Q: The target here is the molybdopterin synthase sulfur carrier subunit from Acidimicrobiales, or possibly one domain of it. Its sequence is: MPRLLFFAAAREAAGLGAMDVTATTVSEAIGEAVARLPDSFGMVLPSCRVWLNGEPTDGHERCGEADEIAFIPPVSGGSL
The binder is an antibody Fv, a VH paired with a VL, and the starting design is: VH: EVQLLESGGDLIQPGGSLRLSCAASGVTVSDYDMSWVRQAPGKGLEWVSIIFIYGLIVYADSVKGRFTISRDNSKNTLYLQMHSLRAEDTAVYYCARDRFHGYMDVWGKGTTVTVSS VL: DIVMTQSPSFLSASVGDRVTITCRASQGISDGLAWYQQKPGKAPKLLIQAASTLQSGVPSRFSGSGSGTEFTLTISSLQPEDFATYYCQQDQFMPWTFGQGTKVEIK
Where does this Fv sit, and how solid is the evidence?

A: The structures and the binding outcomes discussed here are all computed estimates; nothing has been measured in the laboratory. Residues are numbered sequentially along each chain. In the modelled complex, the site combines helical residues such as Ser27, Ile30, Val34, Gly42, Leu45 and Pro46, the strand residues Arg49 and Val50, and loop residues including Asp58, His60 and Pro74. It is largely greasy, with polar and charged spots around it.

VH covers much of it. VH Phe52 and VH Leu56 lie against the target's Pro46, VH Tyr54 covers the target's Ile30 and Leu45, and VH Phe100 reaches the target's Ile30 and Val50. The side chain of VH His101 hydrogen-bonds to the target's backbone at Leu45 and Cys48. On the VL side, Asp31 forms a salt bridge with the target's Arg49, while Gln92, Phe93 and Met94 meet the target's Pro74 and Pro46. This starting design is the first incumbent, and each variant below is compared with the incumbent of its moment.

Q: Start with CDR-L3. What does VL Gln92Leu do?

A: Predicted binding is improved, so this variant becomes the incumbent. Both residues touch the target's Pro74, and both hydrogen-bond to the target's Ser47 through their own backbone, which the mutation leaves in place. What changes is the side chain, from polar to greasy, and that probably suits contact with a proline better. VH Asp31 also gains contact with the target's His60.

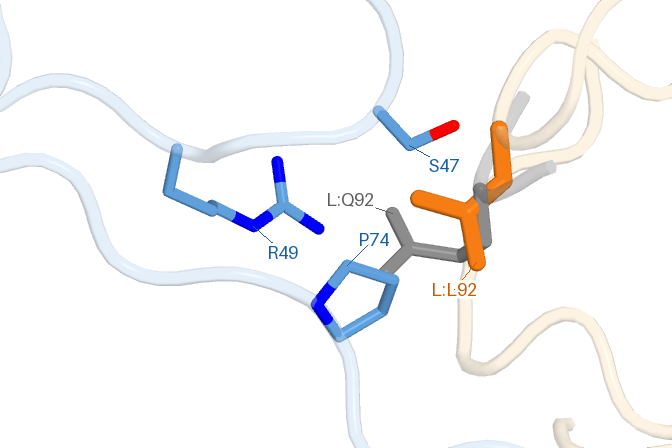
VL Gln92Leu, with the old side chain in gray, the new one in orange, and the target's Ser47, Arg49 and Pro74 in blue. Throughout, dashed lines are the polar contacts of just the one model drawn; the text follows the consensus of the predictions, so the two can differ.

Q: In CDR-H2, VH Leu56Val trims a greasy side chain. How does that variant fare?

A: It scores far below the incumbent, which stays. VH Leu56 packs against the target's Gly42 and Pro46, whereas the model finds no reliable placement for valine. Valine is just as greasy but smaller, so it may fill this spot too poorly.

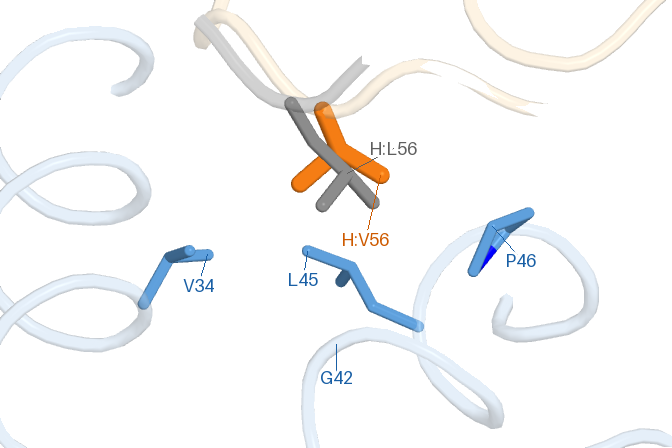
VH Leu56Val, shown with the target's Val34, Gly42, Leu45 and Pro46.

Q: And VH Phe52Leu, in the same loop?

A: This is a much poorer predicted binder, and the incumbent is kept. VH Phe52 lays its ring against the target's Pro46; with leucine, the modelled pose is no longer trustworthy. Leucine keeps the greasy character but loses the aromatic ring, which suggests that the ring matters beside this proline.

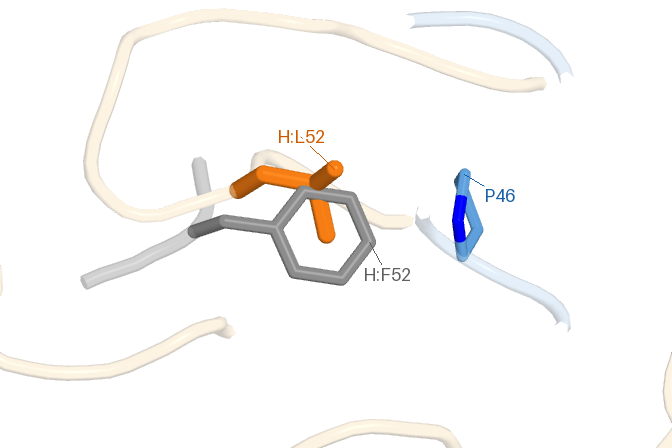
VH Phe52Leu beside the target's Pro46.

Q: The target's Pro46 also meets VL Met94. What about an aromatic there, VL Met94Phe?

A: The mutation is computed to be strongly unfavorable, and the incumbent stands. VL Met94 rests on the target's Pro46, but its phenylalanine replacement gets no dependable pose. The new ring is bulkier and stiffer than methionine's flexible chain, so it may not fit the space available.

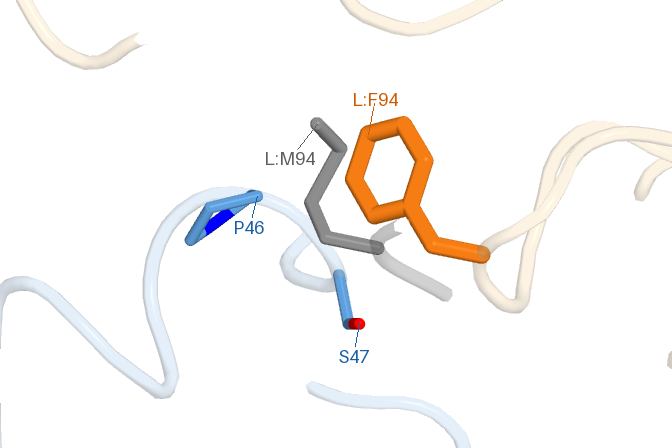
VL Met94Phe, with the target's Pro46 and Ser47.

Q: Back at VH position 56, what if the side chain is larger and can hydrogen-bond, as in VH Leu56Tyr?

A: Predicted binding is reduced, though less drastically than with valine, and leucine remains in the incumbent. The tyrosine keeps the contacts with the target's Gly42 and Pro46, and its side chain adds a hydrogen bond to the backbone of Gly42. VH Tyr54 also gains the target's Val34, and VH Phe100 gains Thr57. Against that, VL Leu92 loses its backbone hydrogen bond to the target's Ser47. The larger residue may be accommodated only by disturbing contacts elsewhere.

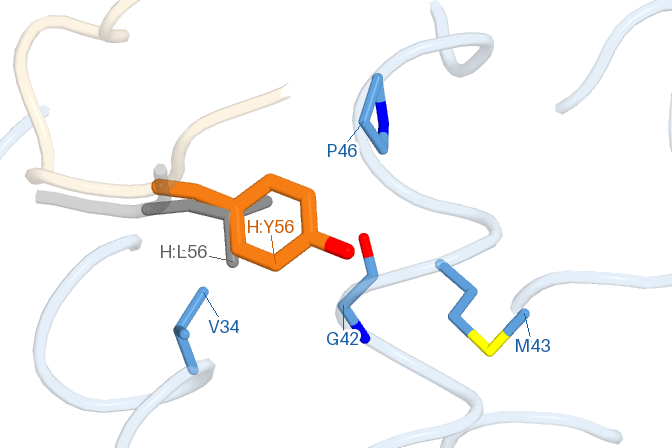
VH Leu56Tyr near the target's Val34, Gly42, Met43 and Pro46.

Q: Next door is VH Tyr54. What happens with a negative charge there, VH Tyr54Glu?

A: It is expected to hurt badly, and the incumbent is unchanged. VH Tyr54 packs on the target's Ile30 and Leu45, two greasy residues, and the glutamate variant has no convincing pose. A charged side chain without a ring is a poor match for such a surface, which is the likely reason.

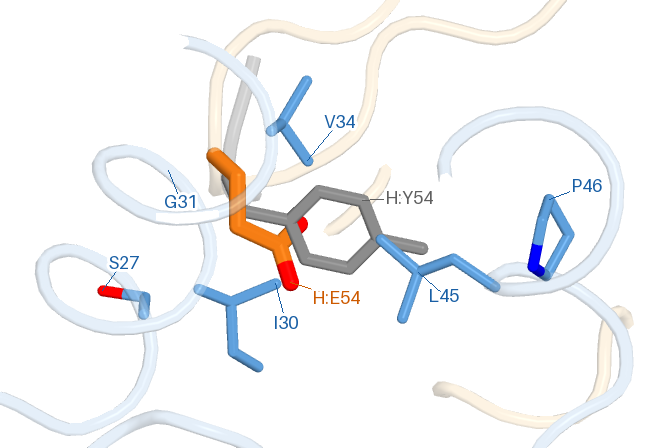
VH Tyr54Glu, laid onto the earlier design's pose, with the target's Ser27, Ile30, Gly31, Val34, Leu45 and Pro46.

Q: In CDR-L1, VL Ser30Thr adds just one methyl group. Does it matter?

A: Predicted binding is essentially unchanged, so the variant is not carried forward. Neither serine nor threonine makes a lasting contact with the target. Elsewhere the modelled contacts shuffle: VH Tyr54 picks up the target's Ser27, while VH Tyr32 drops His60 and VH Phe100 drops Ile30. With so small a change at a residue off the interface, a near-tie is unsurprising.

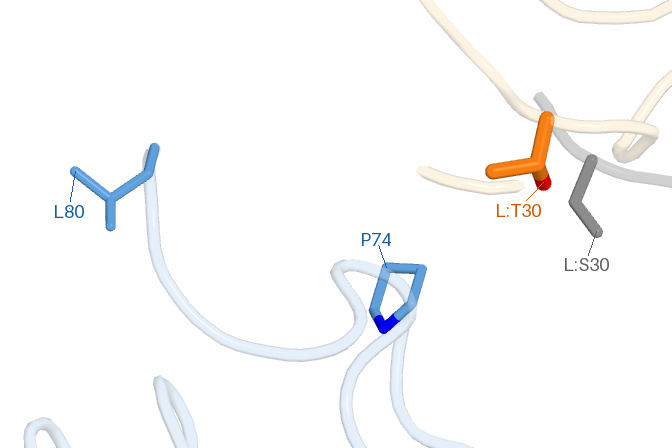
VL Ser30Thr, with the target's Pro74 and Leu80 drawn.

Q: Two residues along the same loop, what does VL Gly32Asp do?

A: This variant is a better predicted binder than the incumbent and takes its place. The contacts do not explain why: neither the glycine nor the new aspartate holds a steady contact with the target in this model. One possibility is that the added negative charge favors the nearby region of the target's positively charged Arg49, which VL Asp31 already engages, but that is only an inference.

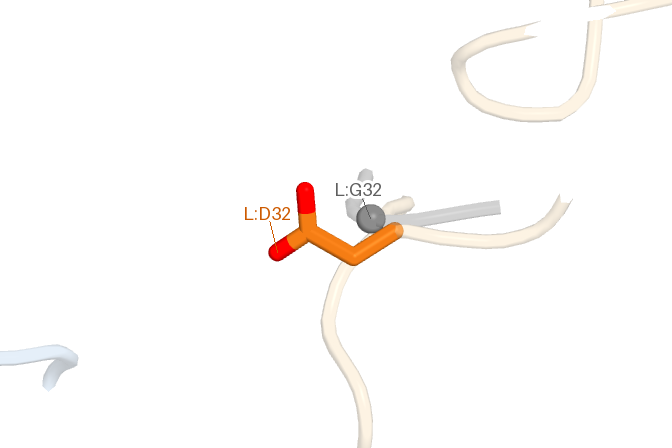
VL Gly32Asp, where no target residue is close enough to be drawn.

Q: In CDR-H3, VH Asp98Asn removes a negative charge and keeps nearly the same size. What follows?

A: Predicted binding falls a long way, so the incumbent keeps its aspartate. Yet neither residue makes a steady contact with the target, and the one listed change is a gain, VH Tyr54 touching the target's Val34. The contacts therefore leave the loss unexplained. The lost charge may matter within the antibody itself, though the model does not establish that.

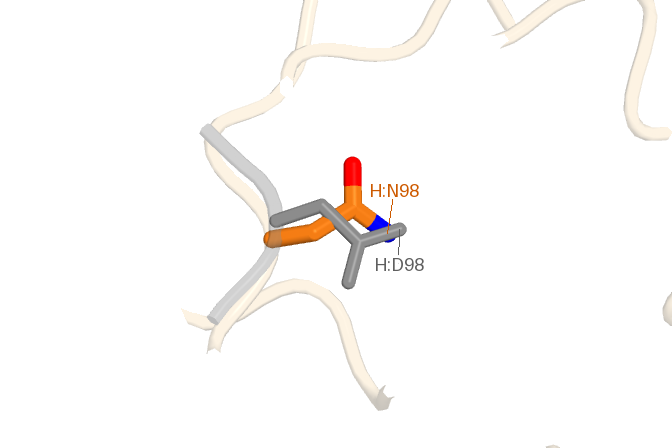
VH Asp98Asn, with no target residue near enough to be drawn.

Q: Further along that loop, what about VH Phe100Ile?

A: It scores far below the incumbent, which is retained. In the incumbent, VH Phe100 packs on the target's Ile30, Val50 and Asp58. Isoleucine is also greasy, but it is smaller and has no ring, and the model cannot place it with confidence. Greasiness alone does not seem to be enough here.

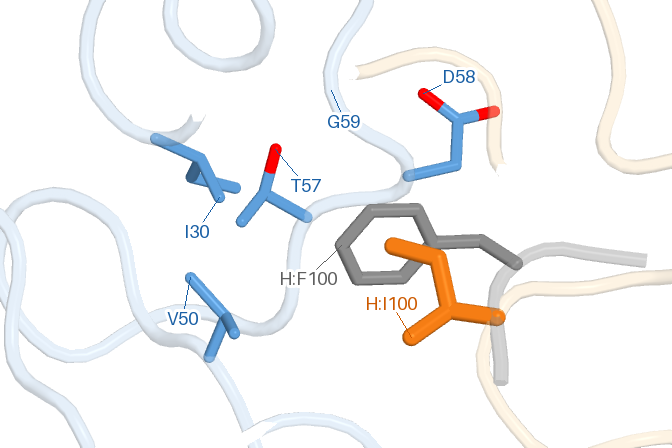
VH Phe100Ile, with the target's Ile30, Val50, Thr57, Asp58 and Gly59.

Q: Return to VH position 54. VH Tyr54Phe keeps the ring and removes only the hydroxyl. Is that tolerated?

A: No; the mutation is computed to be highly unfavorable, and tyrosine stays in the incumbent. VH Tyr54 packs on the target's Ile30 and Leu45, and the phenylalanine version loses any reliable pose. Since the ring is retained, the polar hydroxyl seems to matter too. The listed contacts show no hydrogen bond from it, so its exact role is unclear.

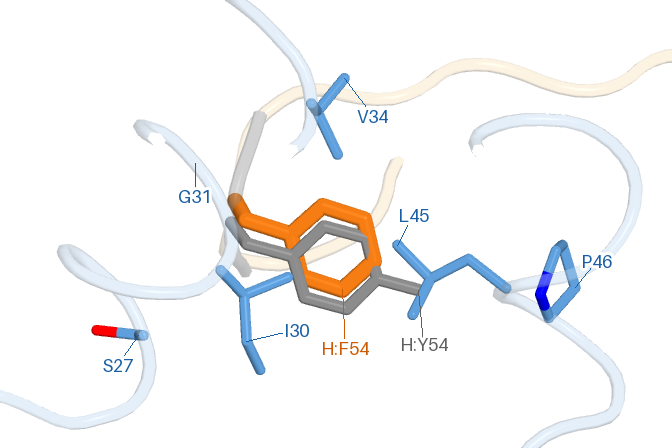
VH Tyr54Phe, with the target's Ser27, Ile30, Gly31, Val34, Leu45 and Pro46.

Q: VH Ile53 sits between those aromatic positions. What does a small polar residue do, VH Ile53Ser?

A: Predicted binding is reduced, and the incumbent holds. VH Ile53 packs on the target's Ser27, and serine replaces that packing with a hydrogen bond to the same residue. The new bond evidently does not make up the difference in the prediction, perhaps because the smaller side chain buries less surface.

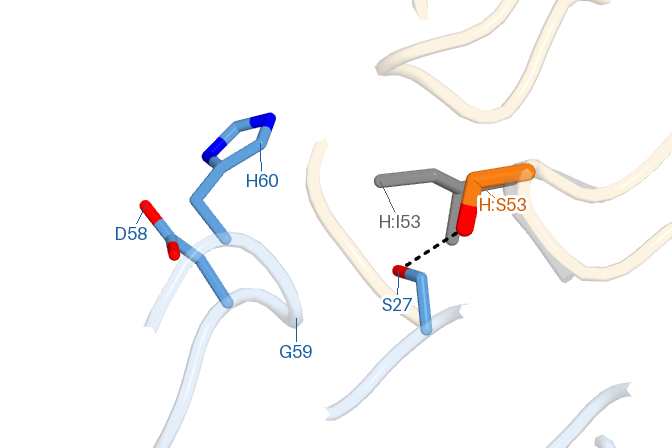
VH Ile53Ser, with the target's Ser27, Asp58, Gly59 and His60.

Q: Then the opposite direction at that position, VH Ile53Trp?

A: That is expected to hurt even more than serine does, so isoleucine remains. The contact with the target's Ser27 gives way to a tryptophan that the model cannot position credibly. Tryptophan is far larger than isoleucine, and the likeliest explanation is that it does not fit.

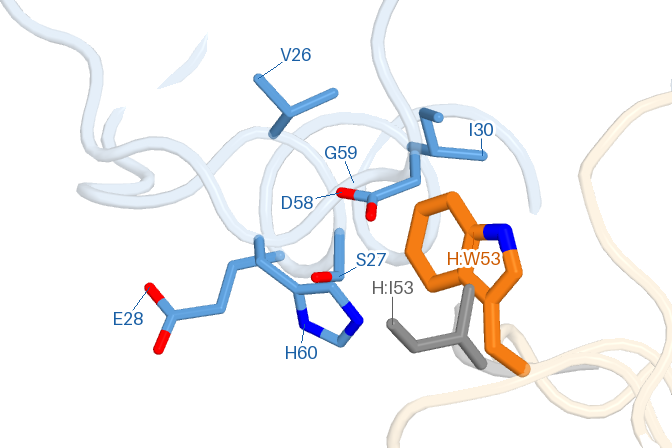
VH Ile53Trp, with the target's Val26, Ser27, Glu28, Ile30, Asp58, Gly59 and His60.

Q: In CDR-L3, what does VL Phe93Pro do?

A: This is a far poorer predicted binder, and the incumbent is untouched. VL Phe93 packs on the target's Ser47 and Pro74. The proline keeps only a faint touch on Ser47 and loses Pro74 altogether. Losing the large aromatic ring is a plausible cause.

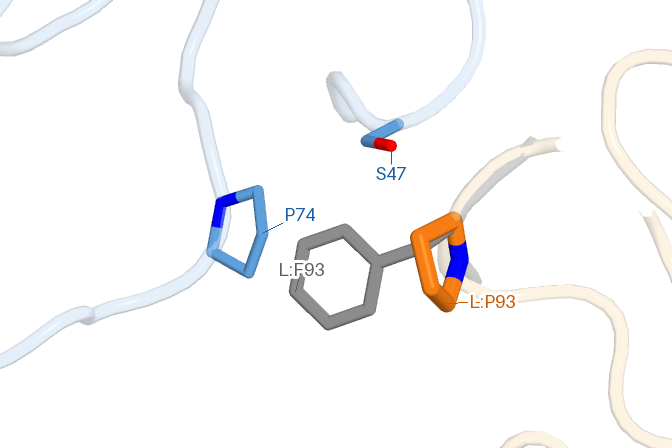
VL Phe93Pro beside the target's Ser47 and Pro74.

Q: Proline can also go into CDR-H3. How does VH Tyr103Pro compare?

A: It scores above the incumbent and replaces it. Neither the tyrosine nor the proline has a steady contact with the target, so the interface offers no direct explanation. Proline is more rigid than tyrosine and may help hold the loop in shape, but this is conjecture.

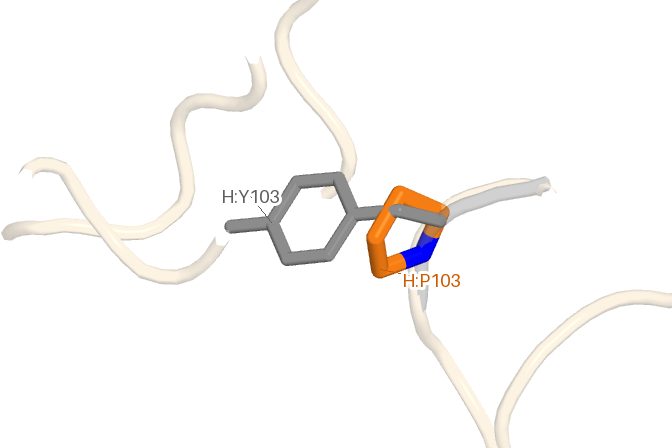
VH Tyr103Pro, where no target residue is close enough to be drawn.

Q: Once more at VH position 54: what if the side chain is cut right back, as in VH Tyr54Ala?

A: Predicted binding drops severely, and the incumbent stays as it is. Tyrosine's packing on the target's Ile30 and Leu45 is replaced by an alanine with no confident placement. Alanine has neither the ring nor the hydroxyl, so this loss agrees with those seen for glutamate and phenylalanine.

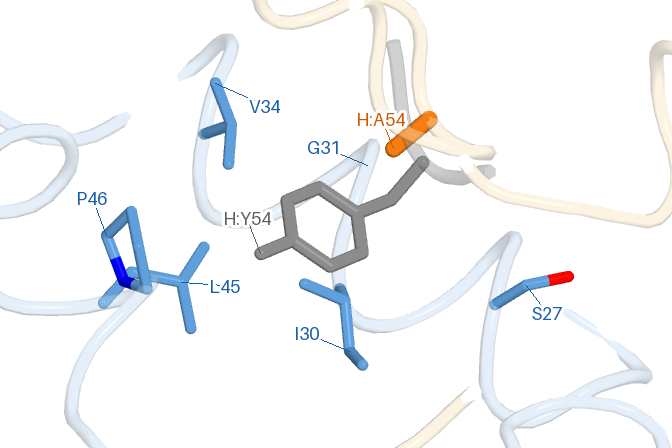
VH Tyr54Ala, laid onto the earlier design's pose, with the target's Ser27, Ile30, Gly31, Val34, Leu45 and Pro46.

Q: And a larger aromatic at VH position 100, VH Phe100Trp?

A: The variant scores below the incumbent, though not as far below as isoleucine did, and phenylalanine is kept. Locally, tryptophan looks richer in contacts: it still packs on the target's Ile30, Val50 and Asp58, adds Gly59, and its side chain hydrogen-bonds to the backbone of Thr57. VH Ile53 also gains the target's His60. However, the salt bridge between VL Asp31 and the target's Arg49 disappears. The extra bulk may cost more elsewhere than it earns locally.

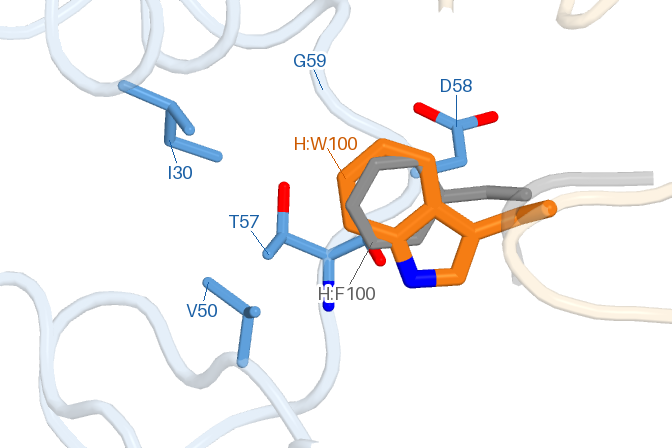
VH Phe100Trp, with the target's Ile30, Val50, Thr57, Asp58 and Gly59.

Q: Which design is the best overall, then?

A: It is the incumbent carrying VL Gln92Leu + VL Gly32Asp + VH Tyr103Pro, predicted to bind far better than the starting design. Its sequence is: VH: EVQLLESGGDLIQPGGSLRLSCAASGVTVSDYDMSWVRQAPGKGLEWVSIIFIYGLIVYADSVKGRFTISRDNSKNTLYLQMHSLRAEDTAVYYCARDRFHGPMDVWGKGTTVTVSS VL: DIVMTQSPSFLSASVGDRVTITCRASQGISDDLAWYQQKPGKAPKLLIQAASTLQSGVPSRFSGSGSGTEFTLTISSLQPEDFATYYCQQDLFMPWTFGQGTKVEIK
In its modelled complex, VL Asp32 joins VL Asp31 in a salt bridge with the target's Arg49, a contact that was absent when the mutation was first introduced.

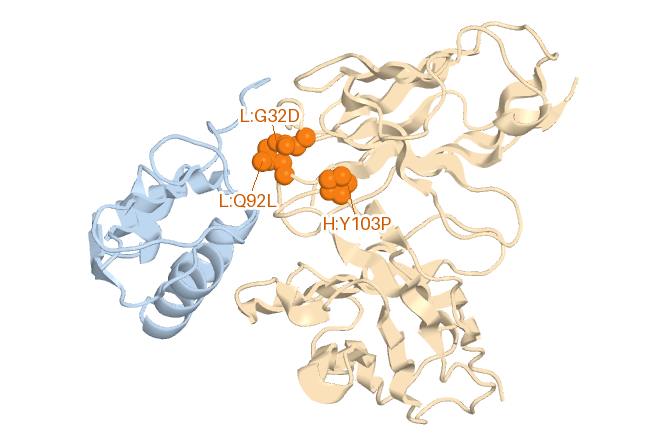
The whole final complex, with the target in pale blue, the binder in pale orange, and the side chains that differ from the start as orange spheres.

Q: What does this target want from a binder?

A: The predictions favor a closely fitted, mostly greasy VH surface. At VH position 54 they favor tyrosine, with both its ring and its hydroxyl: phenylalanine, alanine and glutamate all do much worse. At VH position 100 they favor phenylalanine, since isoleucine is much worse and tryptophan is worse despite its added contacts. Position 56 prefers leucine to the smaller valine or the larger tyrosine, and position 53 prefers isoleucine to serine or tryptophan. At position 52, phenylalanine is favored over leucine, the only alternative tried.

On VL, the predictions favor leucine at 92, phenylalanine at 93 and methionine at 94, against the target's Pro74, Ser47 and Pro46. Negative charge at VL positions 31 and 32 suits the target's Arg49, although position 31 was never varied and the benefit at 32 appeared before any steady contact did. VH Asp31, Tyr32 and His101 also make contacts worth keeping, but they too are untested.

Some useful positions lie off the interface. The predictions favor aspartate at VH 98 and proline at VH 103 for reasons the contacts do not show, while VL position 30 accepts serine or threonine about equally. What to avoid is charge against the target's Ile30 and Leu45, shrinking the greasy side chains that fill the site, and adding bulk merely to gain a contact: both VH Leu56Tyr and VH Phe100Trp gain a hydrogen bond, lose a contact elsewhere, and come out as poorer predicted binders.